Substitutions in a Nanobody Directed at a Lactococcus DUF3990 Protein

The target is a DUF3990 domain-containing protein from Lactococcus, possibly a single domain of it.

Target sequence: MDKELLGYHGTDQRSFDFIKRRGFRKQVSDNSFPNDLGLGAYFYTDRIKNEAKENAKKYVLRYKKSYVGKIVLEVPILVDEDKVLNFNENDTAETLEEFIRENRDSINKELEKYDSESSAFRRGNFDGIAIDLFIDYFGIAVDMIIKDTFTSFDDYQRSNFNNGREVCIKDTEVIDKKRICIVEHIY

Starting nanobody, numbered sequentially along its chain: QVQLVESGGGLVQAGGSLRLSCAASGFTISRYAMYWYRQAPGKEREWVAAISGLGIFIRYADSVKGRFTISRDNAKNTVYLQMNSLKPEDTAVYYCNVLIGKPGKGRDSYWGQGTQVTVSA

Computed backbone of the complex, before any changes:
Amino acid sequence: MDKELLGYHGTDQRSFDFIKRRGFRKQVSDNSFPNDLGLGAYFYTDRIKNEAKENAKKYVLRYKKSYVGKIVLEVPILVDEDKVLNFNENDTAETLEEFIRENRDSINKELEKYDSESSAFRRGNFDGIAIDLFIDYFGIAVDMIIKDTFTSFDDYQRSNFNNGREVCIKDTEVIDKKRICIVEHIY
Amino acid sequence: QVQLVESGGGLVQAGGSLRLSCAASGFTISRYAMYWYRQAPGKEREWVAAISGLGIFIRYADSVKGRFTISRDNAKNTVYLQMNSLKPEDTAVYYCNVLIGKPGKGRDSYWGQGTQVTVSA
Repeated sequence: MDKELLGYHGTDQRSFDFIKRRGFRKQVSDNSFPNDLGLGAYFYTDRIKNEAKENAKKYVLRYKKSYVGKIVLEVPILVDEDKVLNFNENDTAETLEEFIRENRDSINKELEKYDSESSAFRRGNFDGIAIDLFIDYFGIAVDMIIKDTFTSFDDYQRSNFNNGREVCIKDTEVIDKKRICIVEHIY
Repeated sequence: QVQLVESGGGLVQAGGSLRLSCAASGFTISRYAMYWYRQAPGKEREWVAAISGLGIFIRYADSVKGRFTISRDNAKNTVYLQMNSLKPEDTAVYYCNVLIGKPGKGRDSYWGQGTQVTVSA
């Protein structure tokens, strides 16, 4: 059964021009969202009304300060629910935790390979590498990962509580490129 | 229709070699971990080897380590089991297997019909 959701992505006008012609890249630059869900295109989606749009705005303001013509995109995504990996579900999260405990050496070894390749790839973290290895290990057909996360939008407070819902799109063909629109210009 | 068809079994003397093939149809193996199992007469089916979708993880049962090699050719949609230094205790029907679904959510298991391997003393 296909499910549609709306992703929100903070970027600049130049990048949107490329996205309209070429679509999203599977690997966004190292100045995009944290790579905690592995390789893919990253979006916020709502846990609560309007949270995702606001988080996308706060993200581009904090982490993309050099961007000129900052905008927030609304991105329709159509996925097969059987190809969604949702780490907010306890049984899925517990299975990942077991995988990490049993395969820590393999994960660290794979992390070392990526650290030597490029600056964008070096921004992948342990969790993102672990998730992509988990997908490979079990042979999971995954087009989208969902997880509630914490993103630091300011310099003052850290929290153990999540403040957003992130999705990582593993197959950009699930993005409805023709219905992408700007929903906010940031001055 | 997921289908797995094993081939390459036969009769071989101890110390010999065989190469098993598993041809898959109805799905593309490139995203899936693939498994070999075996079942000797009167015994439970036992795991033999596994290879992940990208080949990063390759695992073997202790009884076959150093003698058996699992490999995949995604272009041919086929998985192989190279069996060297065969022993009479390797005599079994060998099965190819794939699990489809999400870990922790129950996965559907698909099996081939098997290929007989017989190792004579």

Every structure and outcome described here is a computed prediction, not an experimental finding.

(1) The first mutant carries K105R in CDR3, where the binder's lysine forms salt bridges with target E89 and D91. Should this substitution be made, recognition of the target is predicted to deteriorate sharply. The mutant cannot be placed reliably on the target, so no contacts explain why keeping the charge is insufficient.

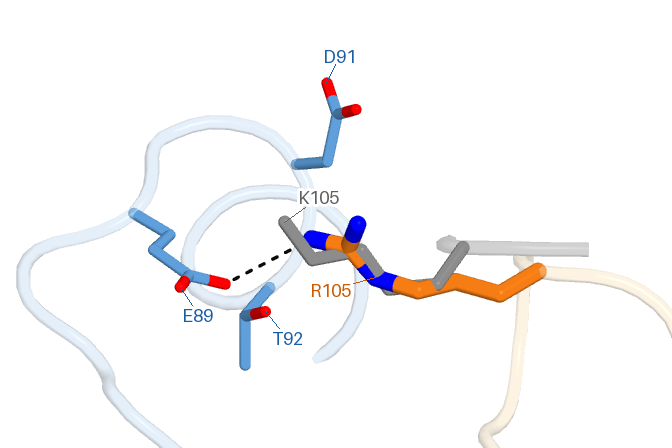
K105R beside target E89, D91 and T92, with the old side chain gray, the new one orange and target residues blue. Each close-up shows one of several predicted models, with close polar atoms joined by dashes; only those that persist from model to model count as bonds in the text.

(2) K105R is next paired with L54R in CDR2, where the leucine rests against target D136 and hydrogen-bonds to it through its backbone. Calculations indicate that the pair disfavors complex formation. R54 adds a salt bridge to D136 and a bond to the target's D132 backbone, but R105 reaches only E89, and binder R107 no longer leans on target F138. The CDR3 losses may outweigh the gains.

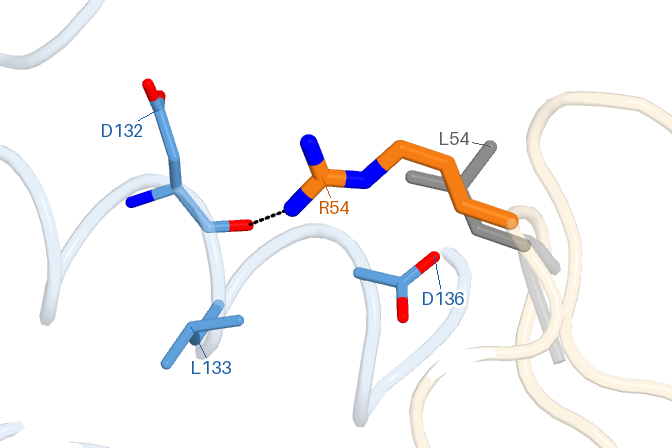
L54R with target D132, L133 and D136.

(3) F57Y alters a CDR2 ring lying against target F99, S106, L133 and Y137, while G101D replaces a CDR3 glycine that grazes target I140. With both introduced, predicted affinity falls steeply. No dependable binding geometry emerges. Either a hydroxyl or a carboxylate could be costly beside these largely nonpolar residues.

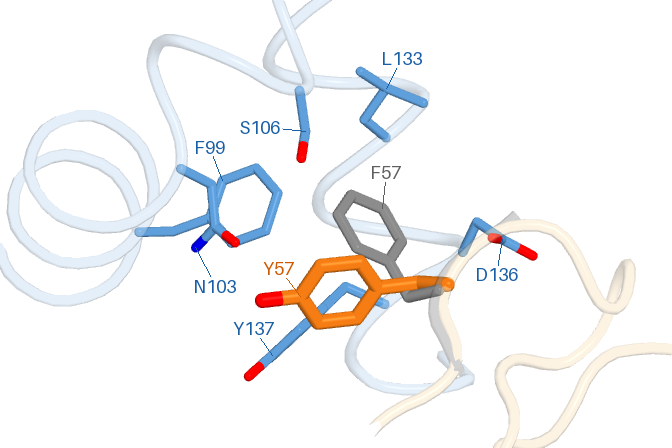
F57Y, overlaid on the earlier design's pose, with target F99, S106, L133 and Y137.

(4) K105Y exchanges the lysine bridging target E89 and D91 for a neutral aromatic residue. Should it be made, recognition is expected to worsen greatly. The model settles on no trustworthy complex, plausibly because tyrosine cannot offset the two acidic side chains.

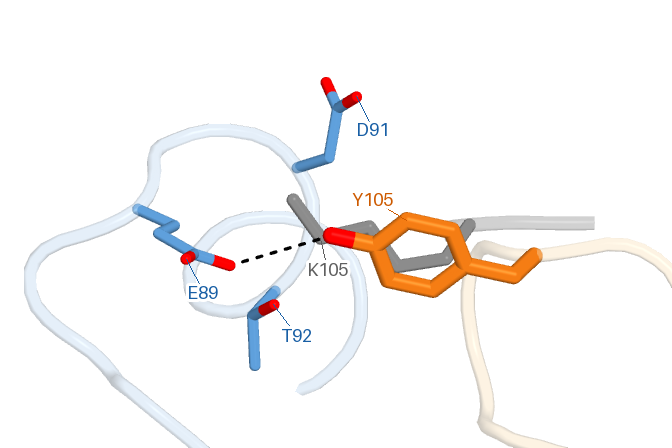
K105Y with target E89, D91 and T92.

(5) R31A and Y32F both lie in CDR1. The arginine touches target A141, bonds to the V142 backbone and pairs with D143, though close to the like-charged K83; the tyrosine brushes G139 and A141. The calculations show this mutant disfavoring the complex. A31 makes just a backbone bond to target I140, F32 remains peripheral, and binder R107 loses its packing on target F138. The missing arginine contacts are the likeliest cause.

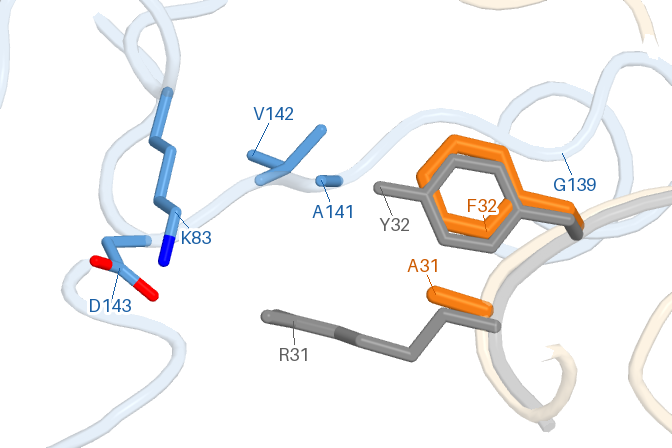
R31A and Y32F with target K83, G139, A141, V142 and D143.

(6) R59L replaces a CDR2 arginine that lies against target Y137 and hydrogen-bonds to it. With leucine introduced, modelled affinity drops markedly. The mutant's placement is uncertain, but a shorter, branched side chain may be unable to lie along the ring as arginine does.

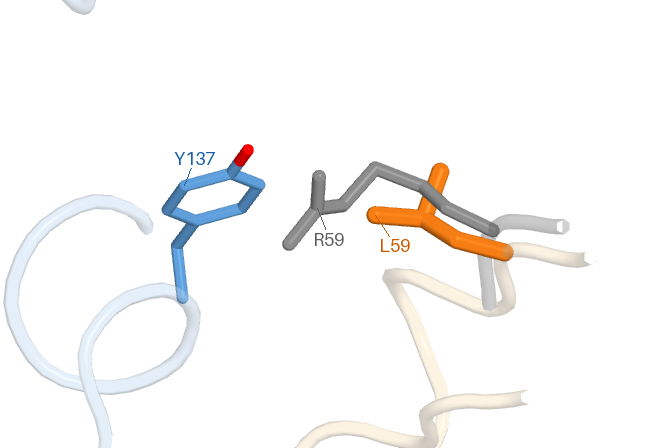
R59L with target Y137.

(7) F57Y, at the ring contacting target F99, S106, L133 and Y137, now accompanies G104R, at a CDR3 glycine skimming target D91 and T95. Should both be made, recognition is predicted to deteriorate severely. Again no credible complex results. Suspicion falls on F57Y, shared with mutant 3, although it is never tested alone.

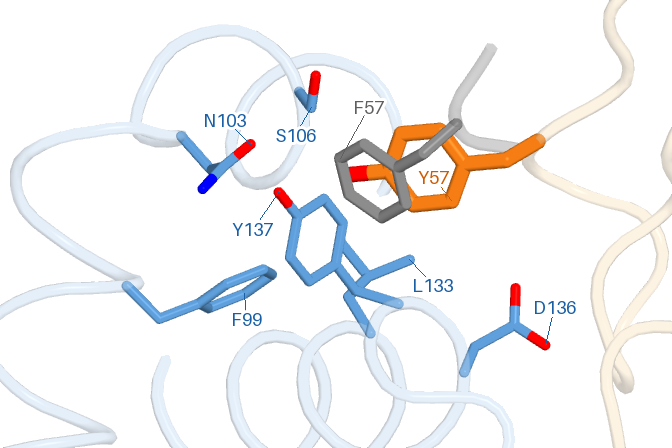
F57Y with target F99, N103, S106, L133, D136 and Y137.

(8) S52T adds a methyl group to a CDR2 serine that sits against target D136 and hydrogen-bonds to it. Calculations indicate that this strongly disfavors complex formation. No reliable pose is found. Since the hydroxyl is retained, crowding is a reasonable guess.

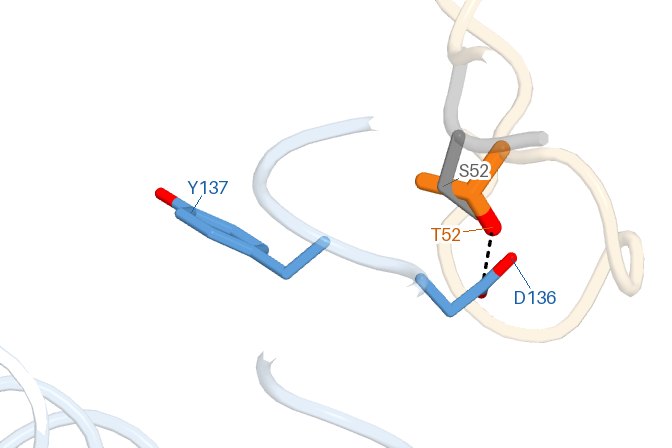
S52T with target D136 and Y137.

(9) P103F replaces the CDR3 proline nestled against target T95, F134, F138 and I140, and K105R replaces the partner of target E89 and D91. With these introduced, predicted affinity rises, and the mutant becomes the baseline. F103 keeps the proline's contacts and extends to target L85 and T92, while R105 holds no stable contact and binder R107 stops packing on target F138. As K105R alone was harmful, the gain probably reflects the ring filling a hydrophobic pocket.

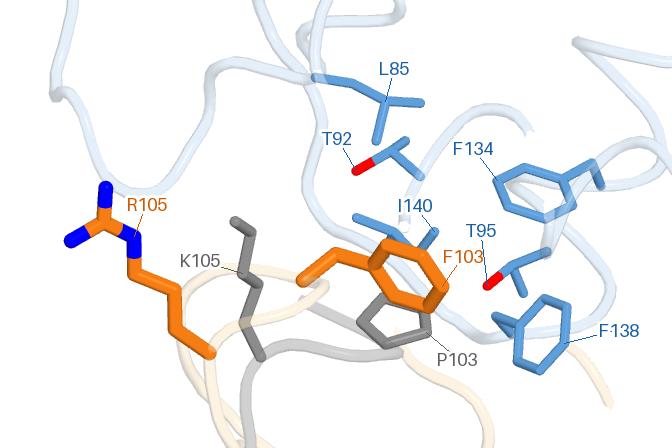
P103F and K105R, with the earlier binder overlaid on the mutant's pose, near target L85, T92, T95, F134, F138 and I140.

(10) I56K puts a charge in place of a CDR2 isoleucine touching target L133. Should it be made, recognition is expected to continue essentially unaltered, so the baseline stands. K56 gives up that contact for a salt bridge with target E110, apparently an even exchange.

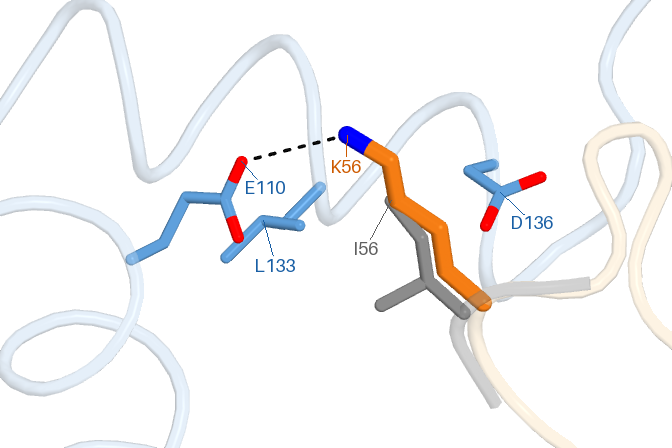
I56K with target E110, L133 and D136.

(11) K102N shortens a CDR3 lysine that bonds to the backbone of target E81 and V84 and rests on D82. The substitution is calculated to disfavor the complex. N102 still reaches V84 but bonds to the backbone of D82 instead of E81. Lysine's length and charge may better suit this acidic loop.

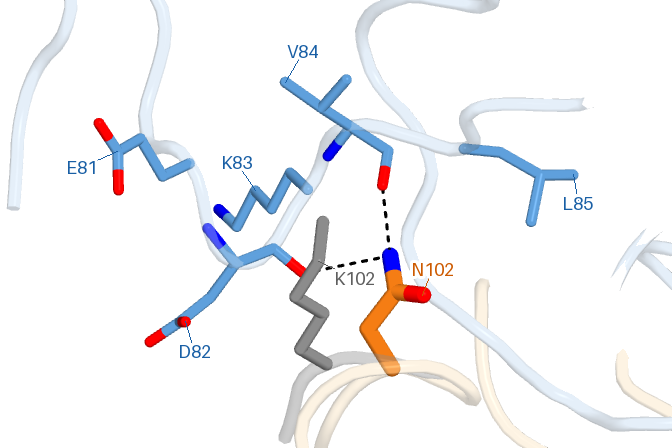
K102N with target E81, D82, K83, V84 and L85.

(12) G55N changes a CDR2 glycine at the edge of target D136, and F103L changes the ring contacting target L85, T92, T95, F134, F138 and I140. With both introduced, computed affinity falls sharply. L103 retains only the last three partners, binder K102 loses both bonds to the target backbone, and N55 makes no lasting contact. An underfilled pocket seems likely, though losing the flexible glycine may contribute.

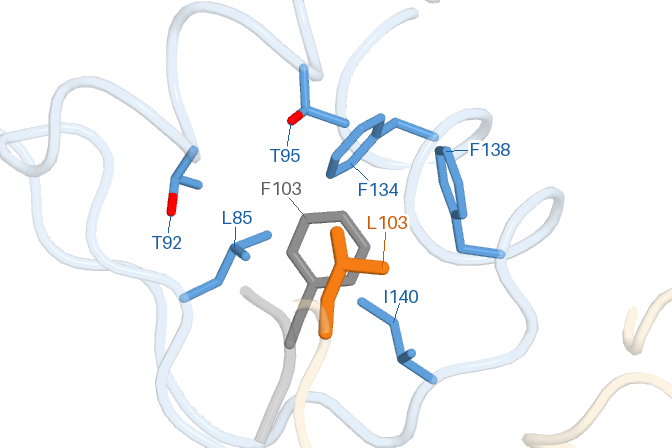
F103L with target L85, T92, T95, F134, F138 and I140.

(13) G53R adds a long side chain to a CDR2 position that meets target D136 only through a backbone hydrogen bond. Should it be made, recognition is predicted to improve, and it joins the baseline. R53 keeps that bond, adds another to the D136 backbone, lies across target I135, D136 and G139, and bonds to the I140 backbone. Binder I56 also gains contact with D136. Arginine appears to fill vacant space while reaching an available backbone group.

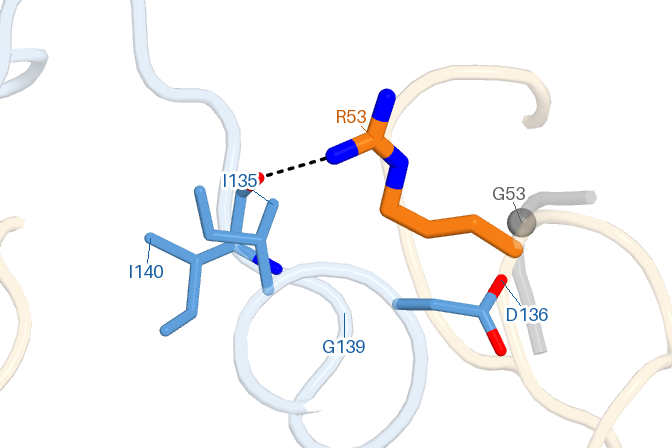
G53R with target I135, D136, G139 and I140.

(14) G104L and D108N alter two CDR3 residues with no persistent target contact in the baseline. Calculations indicate that together they favor complex formation, and both are carried forward. L104 settles against target D91 and T92, and binder R105 gains a salt bridge to D91, although binder F103 loses touch with target L85 and T92. N108 stays free of the target. The new packing may help, as may removing a negative charge near an acidic surface; the effects cannot be separated.

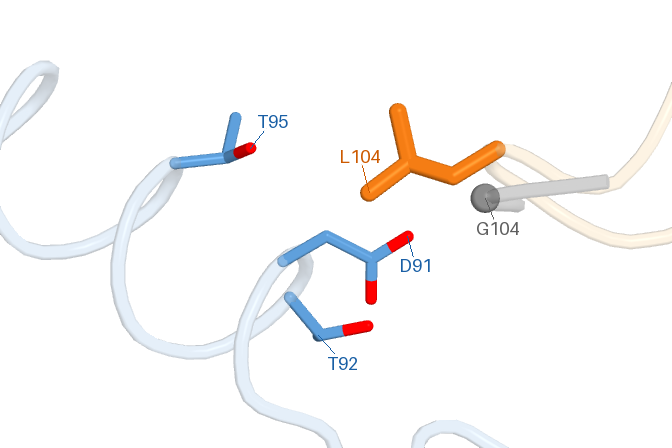
G104L with target D91, T92 and T95.

(15) A33Y enlarges a CDR1 alanine lightly touching target Y137, F138 and G139, while I56M replaces the isoleucine against target L133 and D136. With the two introduced, predicted affinity declines steeply. M56 preserves its contacts and Y33 presses on all three neighbors, but binder R53 loses its hold on target G139 and I140 and one bond to D136. Binder R31 also nears the like-charged target K83. The bulky tyrosine may be displacing R53.

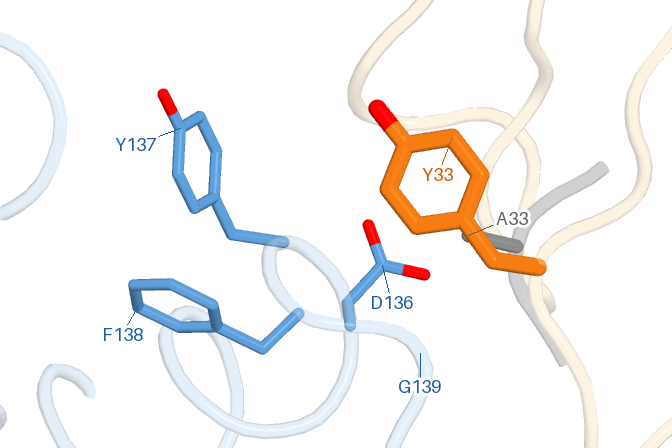
A33Y with target D136, Y137, F138 and G139.

(16) I56G removes the side chain against target L133 and D136, and R105Y replaces the arginine paired with target E89 and D91. Should both be made, recognition is expected to suffer badly. Neither new residue does more than graze the target, though binder S52 gains contact with target Y137. The lost salt bridges echo mutant 4, but the lost packing may matter too.

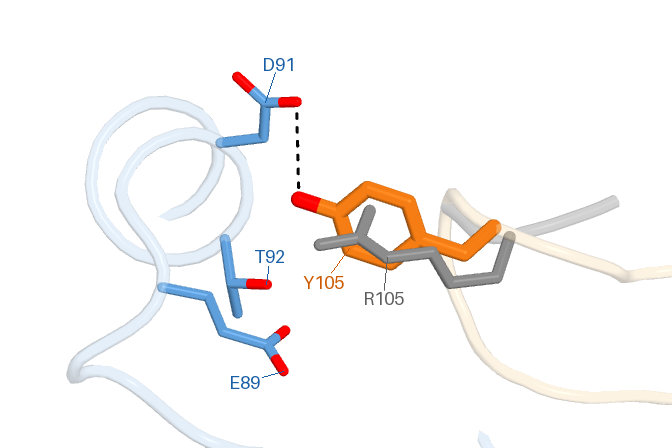
R105Y with target E89, D91 and T92.

(17) R31K keeps the charge of the arginine that contacts target A141, the V142 backbone and D143. Calculations show it disfavoring the complex. K31 pairs with target D143 and D171 and still touches A141, but loses the backbone bond and approaches the positive target K83. Arginine's hydrogen-bonding geometry seems to count for more than an extra salt bridge.

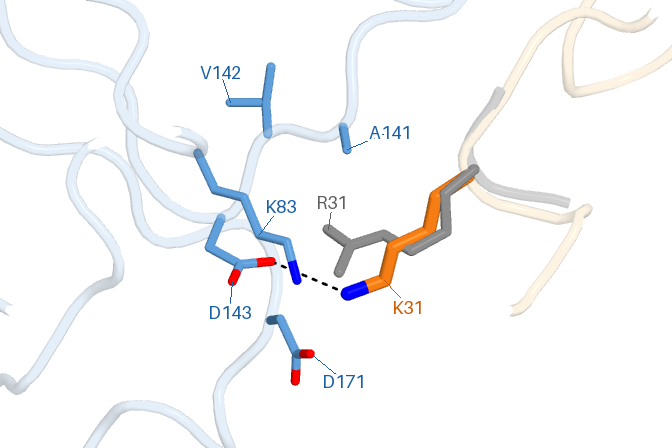
R31K with target K83, A141, V142, D143 and D171.

(18) R59M replaces an arginine that, in this baseline, only rests against target Y137. With methionine introduced, predicted affinity holds about steady, and the baseline is kept. M59 makes the same contact. A long, unbranched side chain may suffice here, although the leucine of mutant 6 was tested in a different background.

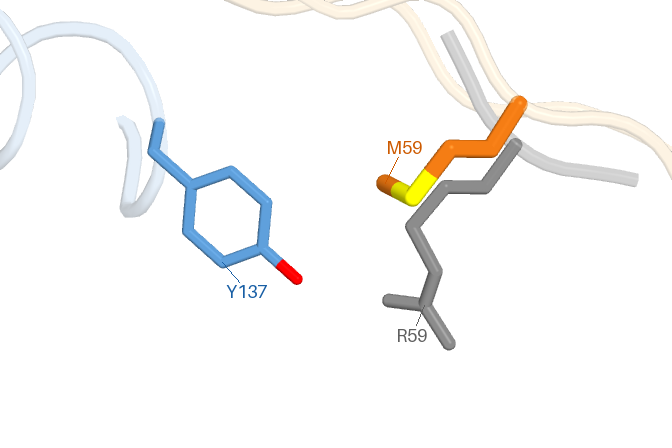
R59M with target Y137.

The best design is mutant 14, which carries G53R, P103F, G104L, K105R and D108N. It is predicted to bind far better than the starting nanobody, with a confidently modelled interface.

Final sequence: QVQLVESGGGLVQAGGSLRLSCAASGFTISRYAMYWYRQAPGKEREWVAAISRLGIFIRYADSVKGRFTISRDNAKNTVYLQMNSLKPEDTAVYYCNVLIGKFLRGRNSYWGQGTQVTVSA

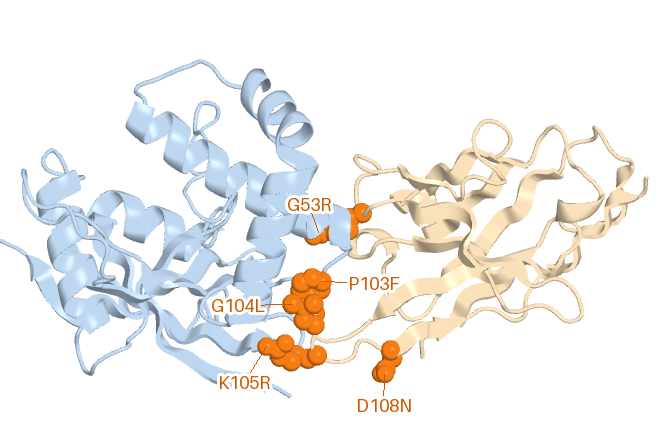
The final complex, with the target pale blue, the binder pale orange and side chains differing from the start as orange spheres.

The predictions favor a binder that fills the pocket at target T95, F134, F138 and I140 with phenylalanine at position 103 and meets the acidic surroundings with positive side chains. These include lysine at 102 for the E81–V84 loop, arginine at 31 for V142 and D143, and a basic residue at 105 for E89 and D91, where arginine helps form a better design only alongside F103. Leucine at 104, introduced with N108, adds packing nearby. Around target D136 and Y137, the predictions favor a small serine at 52, arginine at 53 and the retained L54 and F57, with latitude for lysine at 56 or methionine at 59. They argue against threonine at 52, leucine at 59, lysine at 31, asparagine at 102 and tyrosine at 105. Less certainly, since these came only in pairs, they also discourage tyrosine at 33 or 57 and a smaller residue such as leucine at 103.